Biochemist: What are we starting with?

Structural biologist: A nanobody, numbered sequentially along its chain, with no convincing placement on its target, a helix-turn-helix domain containing protein. All structures and outcomes here are computed, not measured.

Biochemist: So the target is: MKTQTSQNERILRHLRTAGSITWVEASDSYGVRSLTRRIRDLRDLGHQIIAETKAHKVTGQRYVRYHLVESPAQRAAA

And the starting nanobody is: QVKLEESGGGLVQAGRSLRLSCAASEHFLDYSPMGWFRQAPGKERESVAVISASGDGTSYADSVKGRFTISRDNAKKTLYLQMNSLKPEDTAVYYCAAYDLSYRGWVSWGQGTQVTVSS

Folding the sequences together gives this model.
Amino acid sequence: MKTQTSQNERILRHLRTAGSITWVEASDSYGVRSLTRRIRDLRDLGHQIIAETKAHKVTGQRYVRYHLVESPAQRAAA
Amino acid sequence: QVKLEESGGGLVQAGRSLRLSCAASEHFLDYSPMGWFRQAPGKERESVAVISASGDGTSYADSVKGRFTISRDNAKKTLYLQMNSLKPEDTAVYYCAAYDLSYRGWVSWGQGTQVTVSS
Repeated sequence: MKTQTSQNERILRHLRTAGSITWVEASDSYGVRSLTRRIRDLRDLGHQIIAETKAHKVTGQRYVRYHLVESPAQRAAA
Repeated sequence: QVKLEESGGGLVQAGRSLRLSCAASEHFLDYSPMGWFRQAPGKERESVAVISASGDGTSYADSVKGRFTISRDNAKKTLYLQMNSLKPEDTAVYYCAAYDLSYRGWVSWGQGTQVTVSS
């Protein structure tokens, strides 16, 4: 819990591999207690991440899924 | 693929507002995050705003936060960008684009609409 940078790296790797993450996935897979803070840190580093509010199909409970949106290819400046 | 057509650009004085629209030709855009990008002459294309498929998740470039608002109407297959408090630095060609979550890339682009802000 004290390695904030390590948690950011784990969340970013998950996002790059799977494309998205929820609080439950972050907690179960990486022990992350505050996904919202990790997402803020990643956004501050320039990663484009959008949050989508969803409802659980059975319970109706709302949750957030965060999607990593890759930047389009950029030409190198001359 | 999906055709995107921007409209609403033009010449406007600093401090005023414009609203851009982007019409889509295909139904499956309901599943796609969408975004507005801009490119000024001699500069790289930059992200301005991105919106989730449902419309309730947004992300903005720091240079436009508080002034620009992205929204979408999925029933009309239309994306919007409300641009308030325009500055000469906002002068650019504005493009709308659709993101494919499975491919994880921007796969469809409009032709662009020119926005020119004079002081």

Should I expect p.Ser52Arg/p.Asp56Glu to boost binding?

Structural biologist: No, a decline is predicted. These CDR2 swaps add a positive charge and lengthen an acid, but neither design docks convincingly, so contacts cannot explain it.

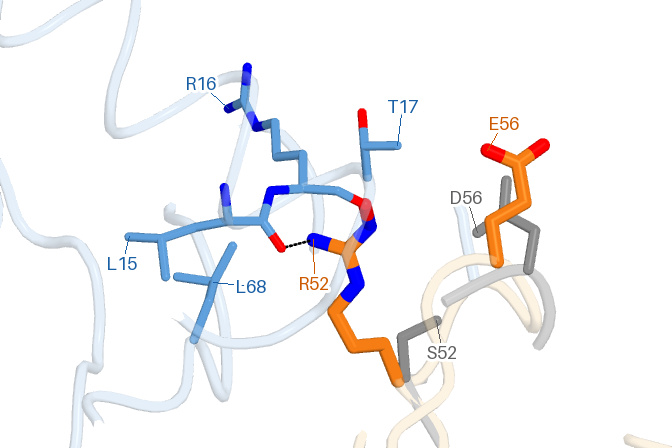
The p.Ser52Arg/p.Asp56Glu swaps near target Leu15, Arg16, Thr17 and Leu68, with the old binder overlaid on the new pose (old side chains gray, new orange, target blue). In every panel, a dashed line is a polar contact in that particular model; the description keeps to bonds found in a majority of the models.

Biochemist: Does the p.Val50Ser/p.Ser59Ile variant weaken or strengthen the association?

Structural biologist: It is predicted to weaken it. CDR2 loses one hydrophobic side chain and gains another, and the placement stays uncertain.

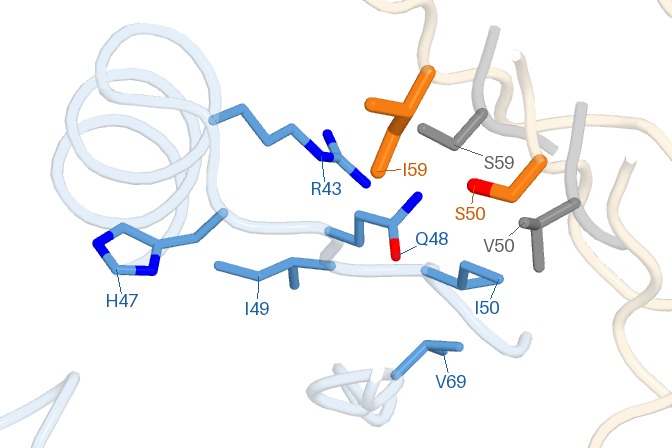
The p.Val50Ser/p.Ser59Ile swaps with target Arg43, Gln48, Ile50 and Val69.

Biochemist: Is binding preserved, improved or reduced following p.Ser52Glu/p.Tyr99Gln?

Structural biologist: Reduced, in the model. CDR2 gains an acid and CDR3 loses an aromatic ring, again with no trustworthy interface to interpret.

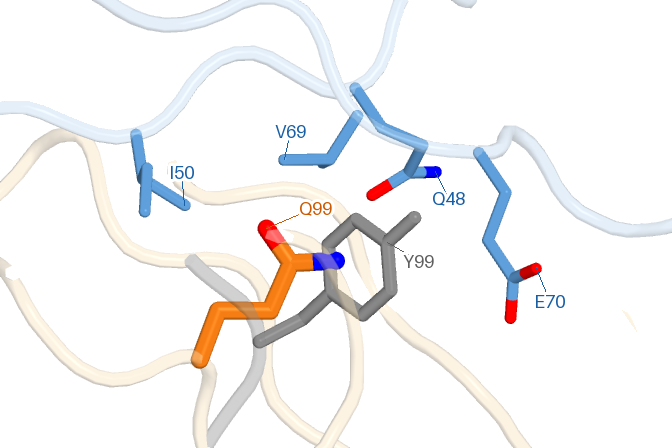
The p.Tyr99Gln swap near target Gln48, Ile50, Val69 and Glu70, old binder overlaid on the new pose.

Biochemist: Does p.Ser52Thr/p.Tyr99Arg weaken or strengthen binding?

Structural biologist: Weakens, by prediction. An extra methyl at 52 and a positive charge at 99 leave the nanobody unsettled. The starting design remains the incumbent, our best so far.

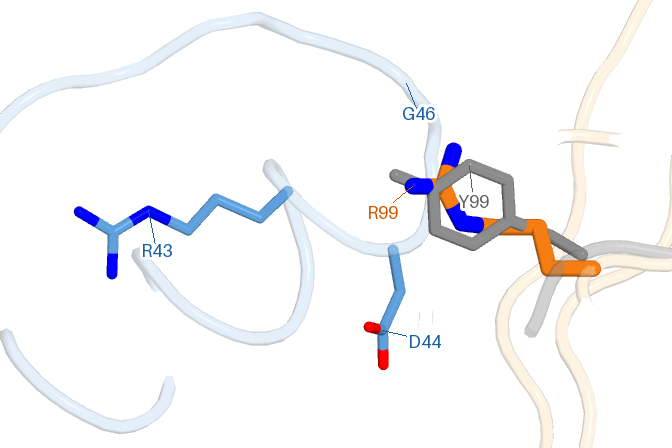
The p.Tyr99Arg swap near target Arg43, Asp44 and Gly46, old binder overlaid on the new pose.

Biochemist: Should I expect a boost from p.Asp30Ser/p.Gly57Asp?

Structural biologist: Yes, a boost is predicted, and both swaps are kept. A credible pose emerges, in which CDR2's Asp57 forms a salt bridge with the target's helical Arg43, rests against strand residue Ala51 and hydrogen-bonds to its backbone. Glycine has no side chain to offer there. Ser30 in CDR1 makes no lasting contact, so Asp57 is the likelier cause, though neither swap appears alone.

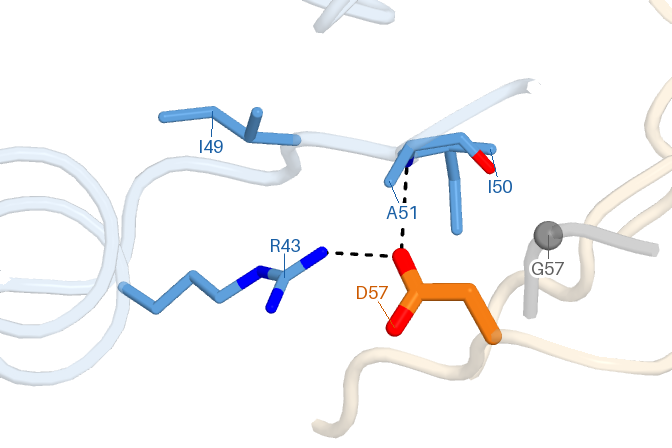
The p.Gly57Asp swap with target Arg43, Ile49, Ile50 and Ala51.

Biochemist: Does p.Pro33Ala/p.Ser54Asp weaken or strengthen the association?

Structural biologist: The model says it weakens it. Pro33 in CDR1 and Ser54 in CDR2 both graze target Glu52. Ala33 brushes target Ile50 instead, while Asp54 loses touch, perhaps because the acids repel.

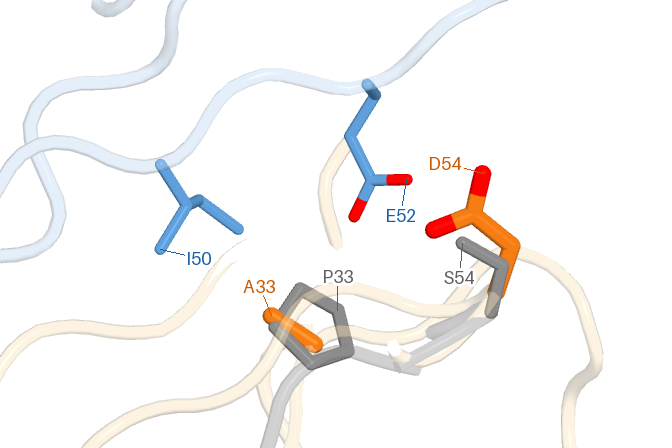
The p.Pro33Ala/p.Ser54Asp swaps with target Ile50 and Glu52.

Biochemist: Is binding preserved, improved or reduced with p.Asp57Tyr/p.Tyr99Phe?

Structural biologist: Greatly reduced, by prediction, and the pose becomes unreliable. Tyr57 cannot form a salt bridge with target Arg43. The incumbent's Tyr99 lies against target Val69 and hydrogen-bonds to the Leu68 backbone, and phenylalanine lacks its hydroxyl. Either loss could matter.

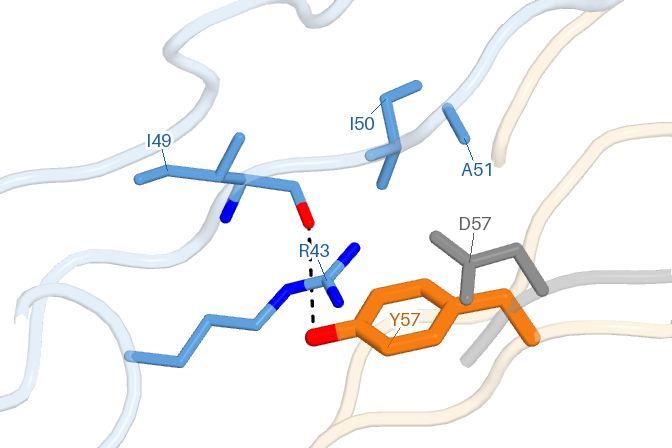
The p.Asp57Tyr swap with target Arg43, Ile49, Ile50 and Ala51.

Biochemist: Does p.Asp57Pro/p.Thr58Ile weaken or strengthen binding?

Structural biologist: It sharply weakens predicted binding, leaving no dependable pose. Thr58 only skims target Ile50, so I suspect position 57 more: proline removes the charge and constrains the loop.

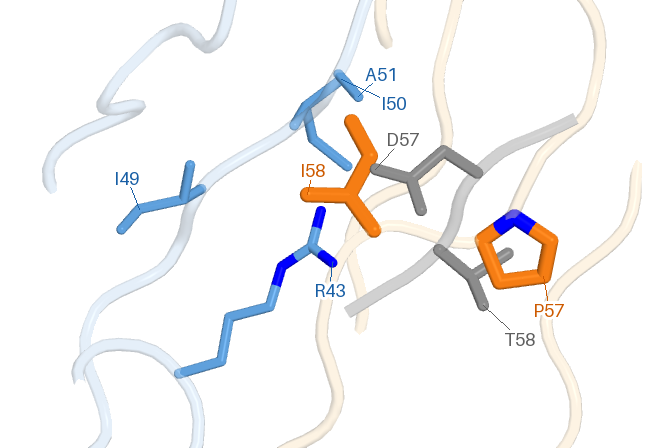
The p.Asp57Pro/p.Thr58Ile variant overlaid on the earlier pose, with target Arg43, Ile49, Ile50 and Ala51.

Biochemist: Should I expect p.Ser52Trp/p.Thr58Tyr to boost binding?

Structural biologist: No, expect a decline. Trp52 presses against target Ile50, Glu52 and His67, where serine makes only light contact, and Tyr58 still just skims Ile50. Despite gains elsewhere, binder Ala53 loses its backbone hydrogen bond to target Glu52, and binder Val50 leaves target Val69. The bulk may nudge CDR2 off the strand.

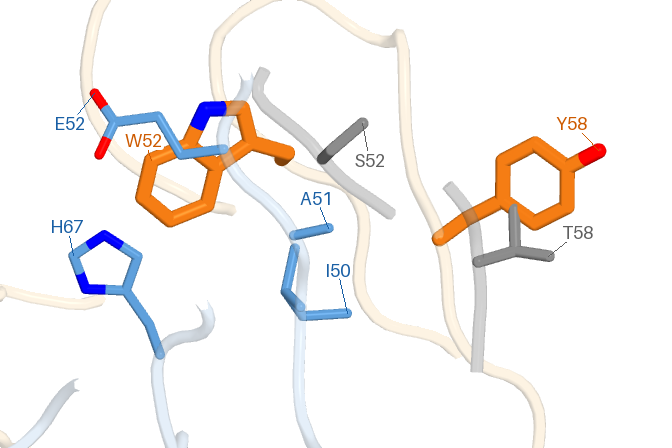
The p.Ser52Trp/p.Thr58Tyr swaps with target Ile50, Ala51, Glu52 and His67.

Biochemist: Does the p.Asp57Tyr/p.Arg104His variant weaken or strengthen the association?

Structural biologist: It weakens it greatly in the model, and the placement turns uncertain. The Asp57 salt bridge goes again. In CDR3, Arg104 lies along target Ala18 and Gly19 and hydrogen-bonds to the Ala18 backbone, which a shorter histidine may struggle to reach.

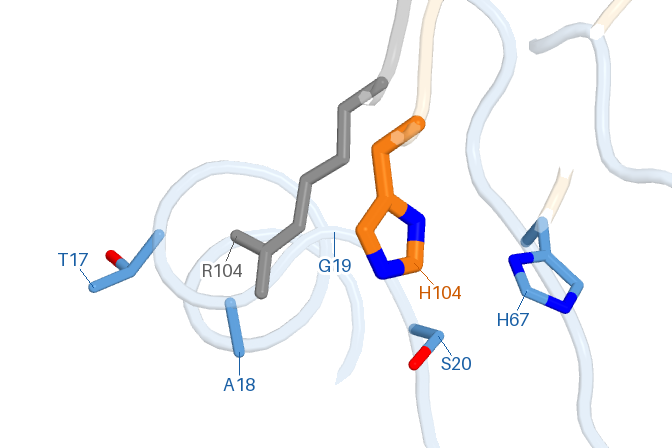
The p.Arg104His swap with target Thr17, Ala18, Gly19 and His67.

Biochemist: Is binding preserved, improved or reduced following p.Pro33Thr/p.Ser59Thr?

Structural biologist: Improved, by prediction, making this the incumbent. Thr33 hydrogen-bonds to target Glu52, which proline only grazes. Thr59 gives up serine's hydrogen bond to target Gln48 for light contact nearby. Among other adjustments, binder Asp57 settles against Ile50 and Tyr99 bonds to the Glu70 backbone, while Arg104 loses its Ala18 bond. The hydroxyl at 33 is a plausible contributor, though the swaps come together.

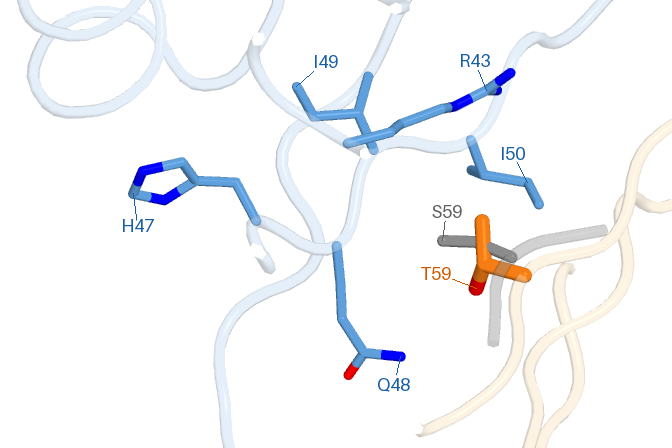
The p.Ser59Thr swap with target Arg43, Gln48, Ile49 and Ile50.

Biochemist: Does p.Leu29Glu/p.Gly105Arg weaken or strengthen binding?

Structural biologist: It strengthens modelled binding, and both swaps carry forward. Position 29 in CDR1 has no consistent contact either way. Arg105 in CDR3 just reaches target Glu70, unlike glycine. Opposite charges may help, but so faint a contact explains little.

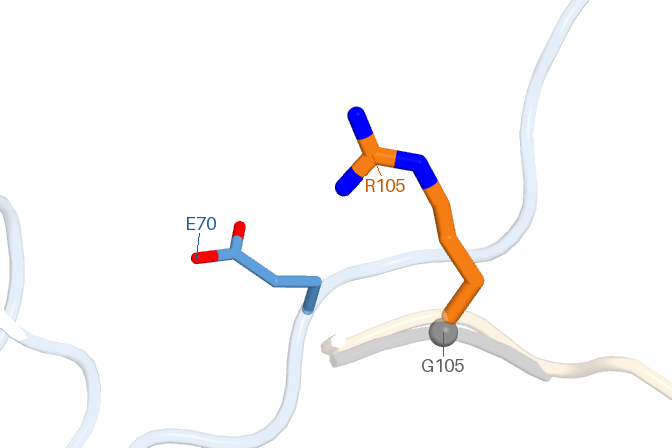
The p.Gly105Arg swap with target Glu70.

Biochemist: Should I expect a boost from p.Ser52Asn/p.Ala53Ser?

Structural biologist: No, the prediction is a decline. Both CDR2 residues keep their contacts and add hydrogen bonds, Asn52 to the target's Ala51 backbone and Ser53 to its Glu52. But binder Arg104, while regaining Ala18, loses the incumbent's salt bridge to Glu70 and bond to the Arg16 backbone. Tyr99 also loses its Glu70 bond. Gains in CDR2 seem to come at CDR3's expense.

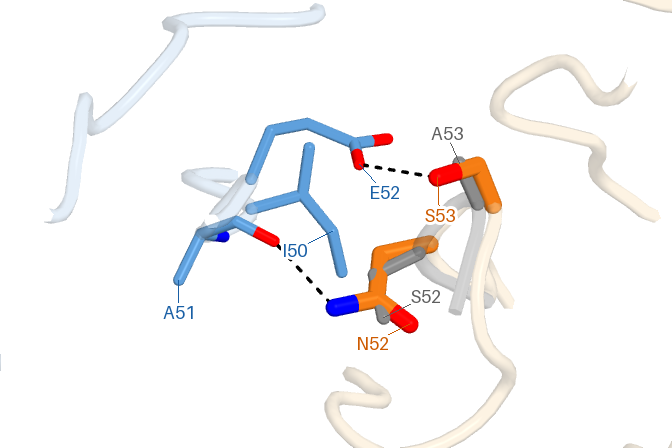
The p.Ser52Asn/p.Ala53Ser swaps with target Ile50, Ala51 and Glu52.

Biochemist: Does p.Ala53Ser/p.Arg104Leu weaken or strengthen the association?

Structural biologist: It is computed to weaken it. Ser53 again adds a bond to target Glu52. Arg104 links the target's Arg16 and Thr17 backbone, in a helix, to Glu70, in a loop. Leucine offers neither hydrogen bond donors nor charge, and merely brushes Ala18 and Gly19. The nanobody shifts, and its framework Phe37 leaves target Pro72.

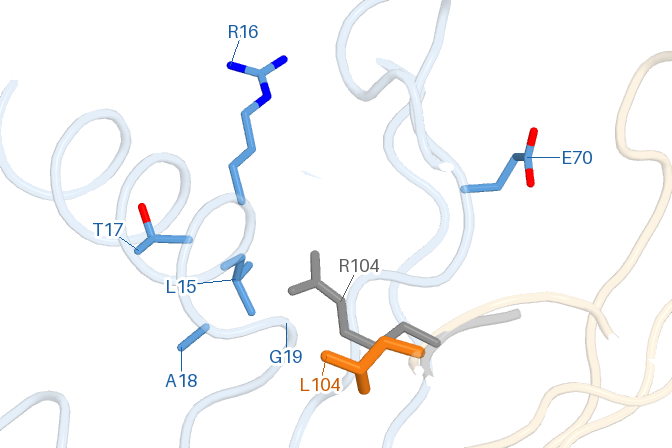
The p.Arg104Leu swap with target Arg16, Thr17, Ala18, Gly19 and Glu70.

Biochemist: Is binding preserved, improved or reduced with p.Ser52Asn/p.Arg104Leu?

Structural biologist: Greatly reduced, in the model. Asn52 again bonds to the target's Ala51 backbone, but Leu104 forfeits arginine's polar contacts. The pose shifts, and binder Tyr99 and Trp106 both release the Glu70 backbone. Asn52 and Leu104 each appear in another losing round, so both may contribute.

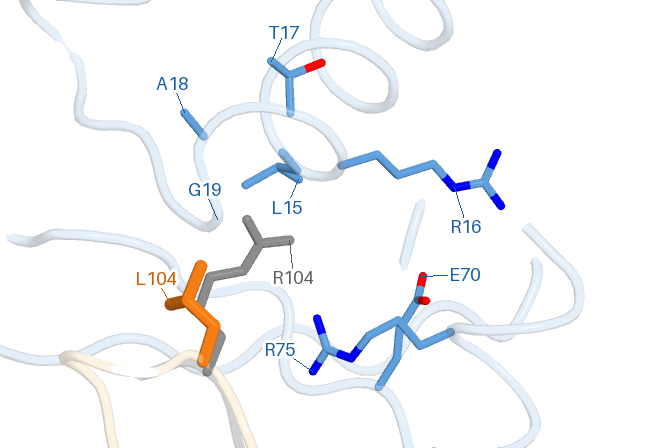
The p.Arg104Leu swap with target Arg16, Thr17, Gly19, Glu70 and Arg75.

Biochemist: Does p.Asp57Phe/p.Tyr99Leu weaken or strengthen binding?

Structural biologist: Predicted binding weakens sharply. Phe57 lies against target Ala51, Thr53 and Val64, without the Arg43 salt bridge. Leu99 meets target Ile50 and Val69 but lacks tyrosine's bond to Glu70. The nanobody moves, losing the bonds from its Thr33 and Ala53 to target Glu52. Hydrophobic contact apparently cannot replace these polar anchors.

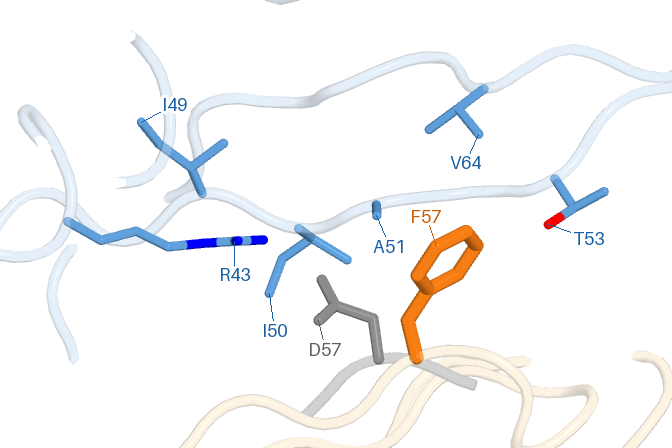
The p.Asp57Phe swap with target Arg43, Ile50, Ala51, Thr53 and Val64.

Biochemist: Should I expect p.Thr33Val/p.Trp106Tyr to boost binding?

Structural biologist: No, expect a large decline. Valine resembles threonine in shape but cannot hydrogen-bond to target Glu52. In CDR3, Trp106 covers target Val69 and Pro72 and bonds to the Glu70 backbone, whereas the smaller tyrosine keeps only Val69. Binder Arg104 also loses its salt bridge. Either swap could be responsible.

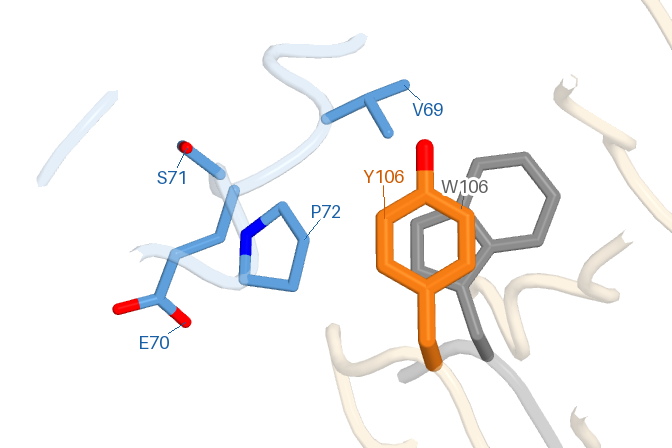
The p.Trp106Tyr swap with target Val69, Glu70, Ser71 and Pro72.

Biochemist: Which design is best overall?

Structural biologist: The one carrying p.Leu29Glu/p.Asp30Ser/p.Pro33Thr/p.Gly57Asp/p.Ser59Thr/p.Gly105Arg. Its predicted binding is far better than the start's, with moderate confidence in the interface.

Its sequence is: QVKLEESGGGLVQAGRSLRLSCAASEHFESYSTMGWFRQAPGKERESVAVISASGDDTTYADSVKGRFTISRDNAKKTLYLQMNSLKPEDTAVYYCAAYDLSYRRWVSWGQGTQVTVSS

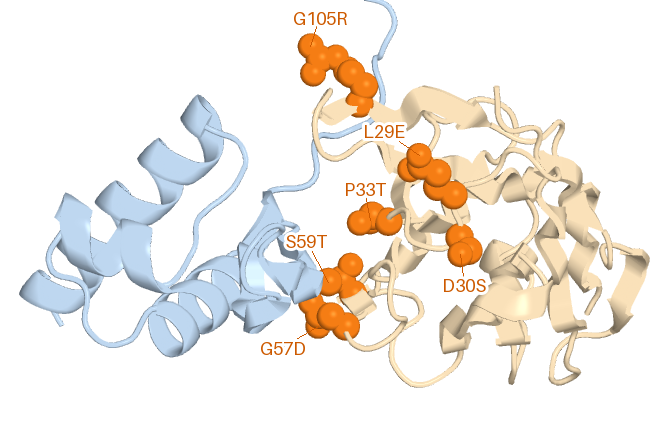
The final complex, target pale blue and binder pale orange, with side chains differing from the start as orange spheres.

Biochemist: What does this target want from a binder?

Structural biologist: Allowing that the swaps always come in pairs, the predictions favor polar anchors around hydrophobic contacts. Along the target's strand, they favor a short acid at binder position 57 for Arg43 and the Ala51 backbone, and a hydroxyl at 33 for Glu52. Binder Val50 and a small Ser52 rest on Ile50, while Ala53 bonds to Glu52 through its backbone.

In CDR3, they favor a long, positive Arg104 between the target's helix backbone and Glu70, and aromatic hydrogen bond donors, Tyr99 and Trp106, over Val69 and Glu70. Leu101 meets target Glu52 and His67, and framework Phe37 and Trp109 join Trp106 around Pro72.

The models argue against hydrophobic replacements for those anchors, bulk at 52, and extra CDR2 hydrogen bonds that cost CDR3 its hold.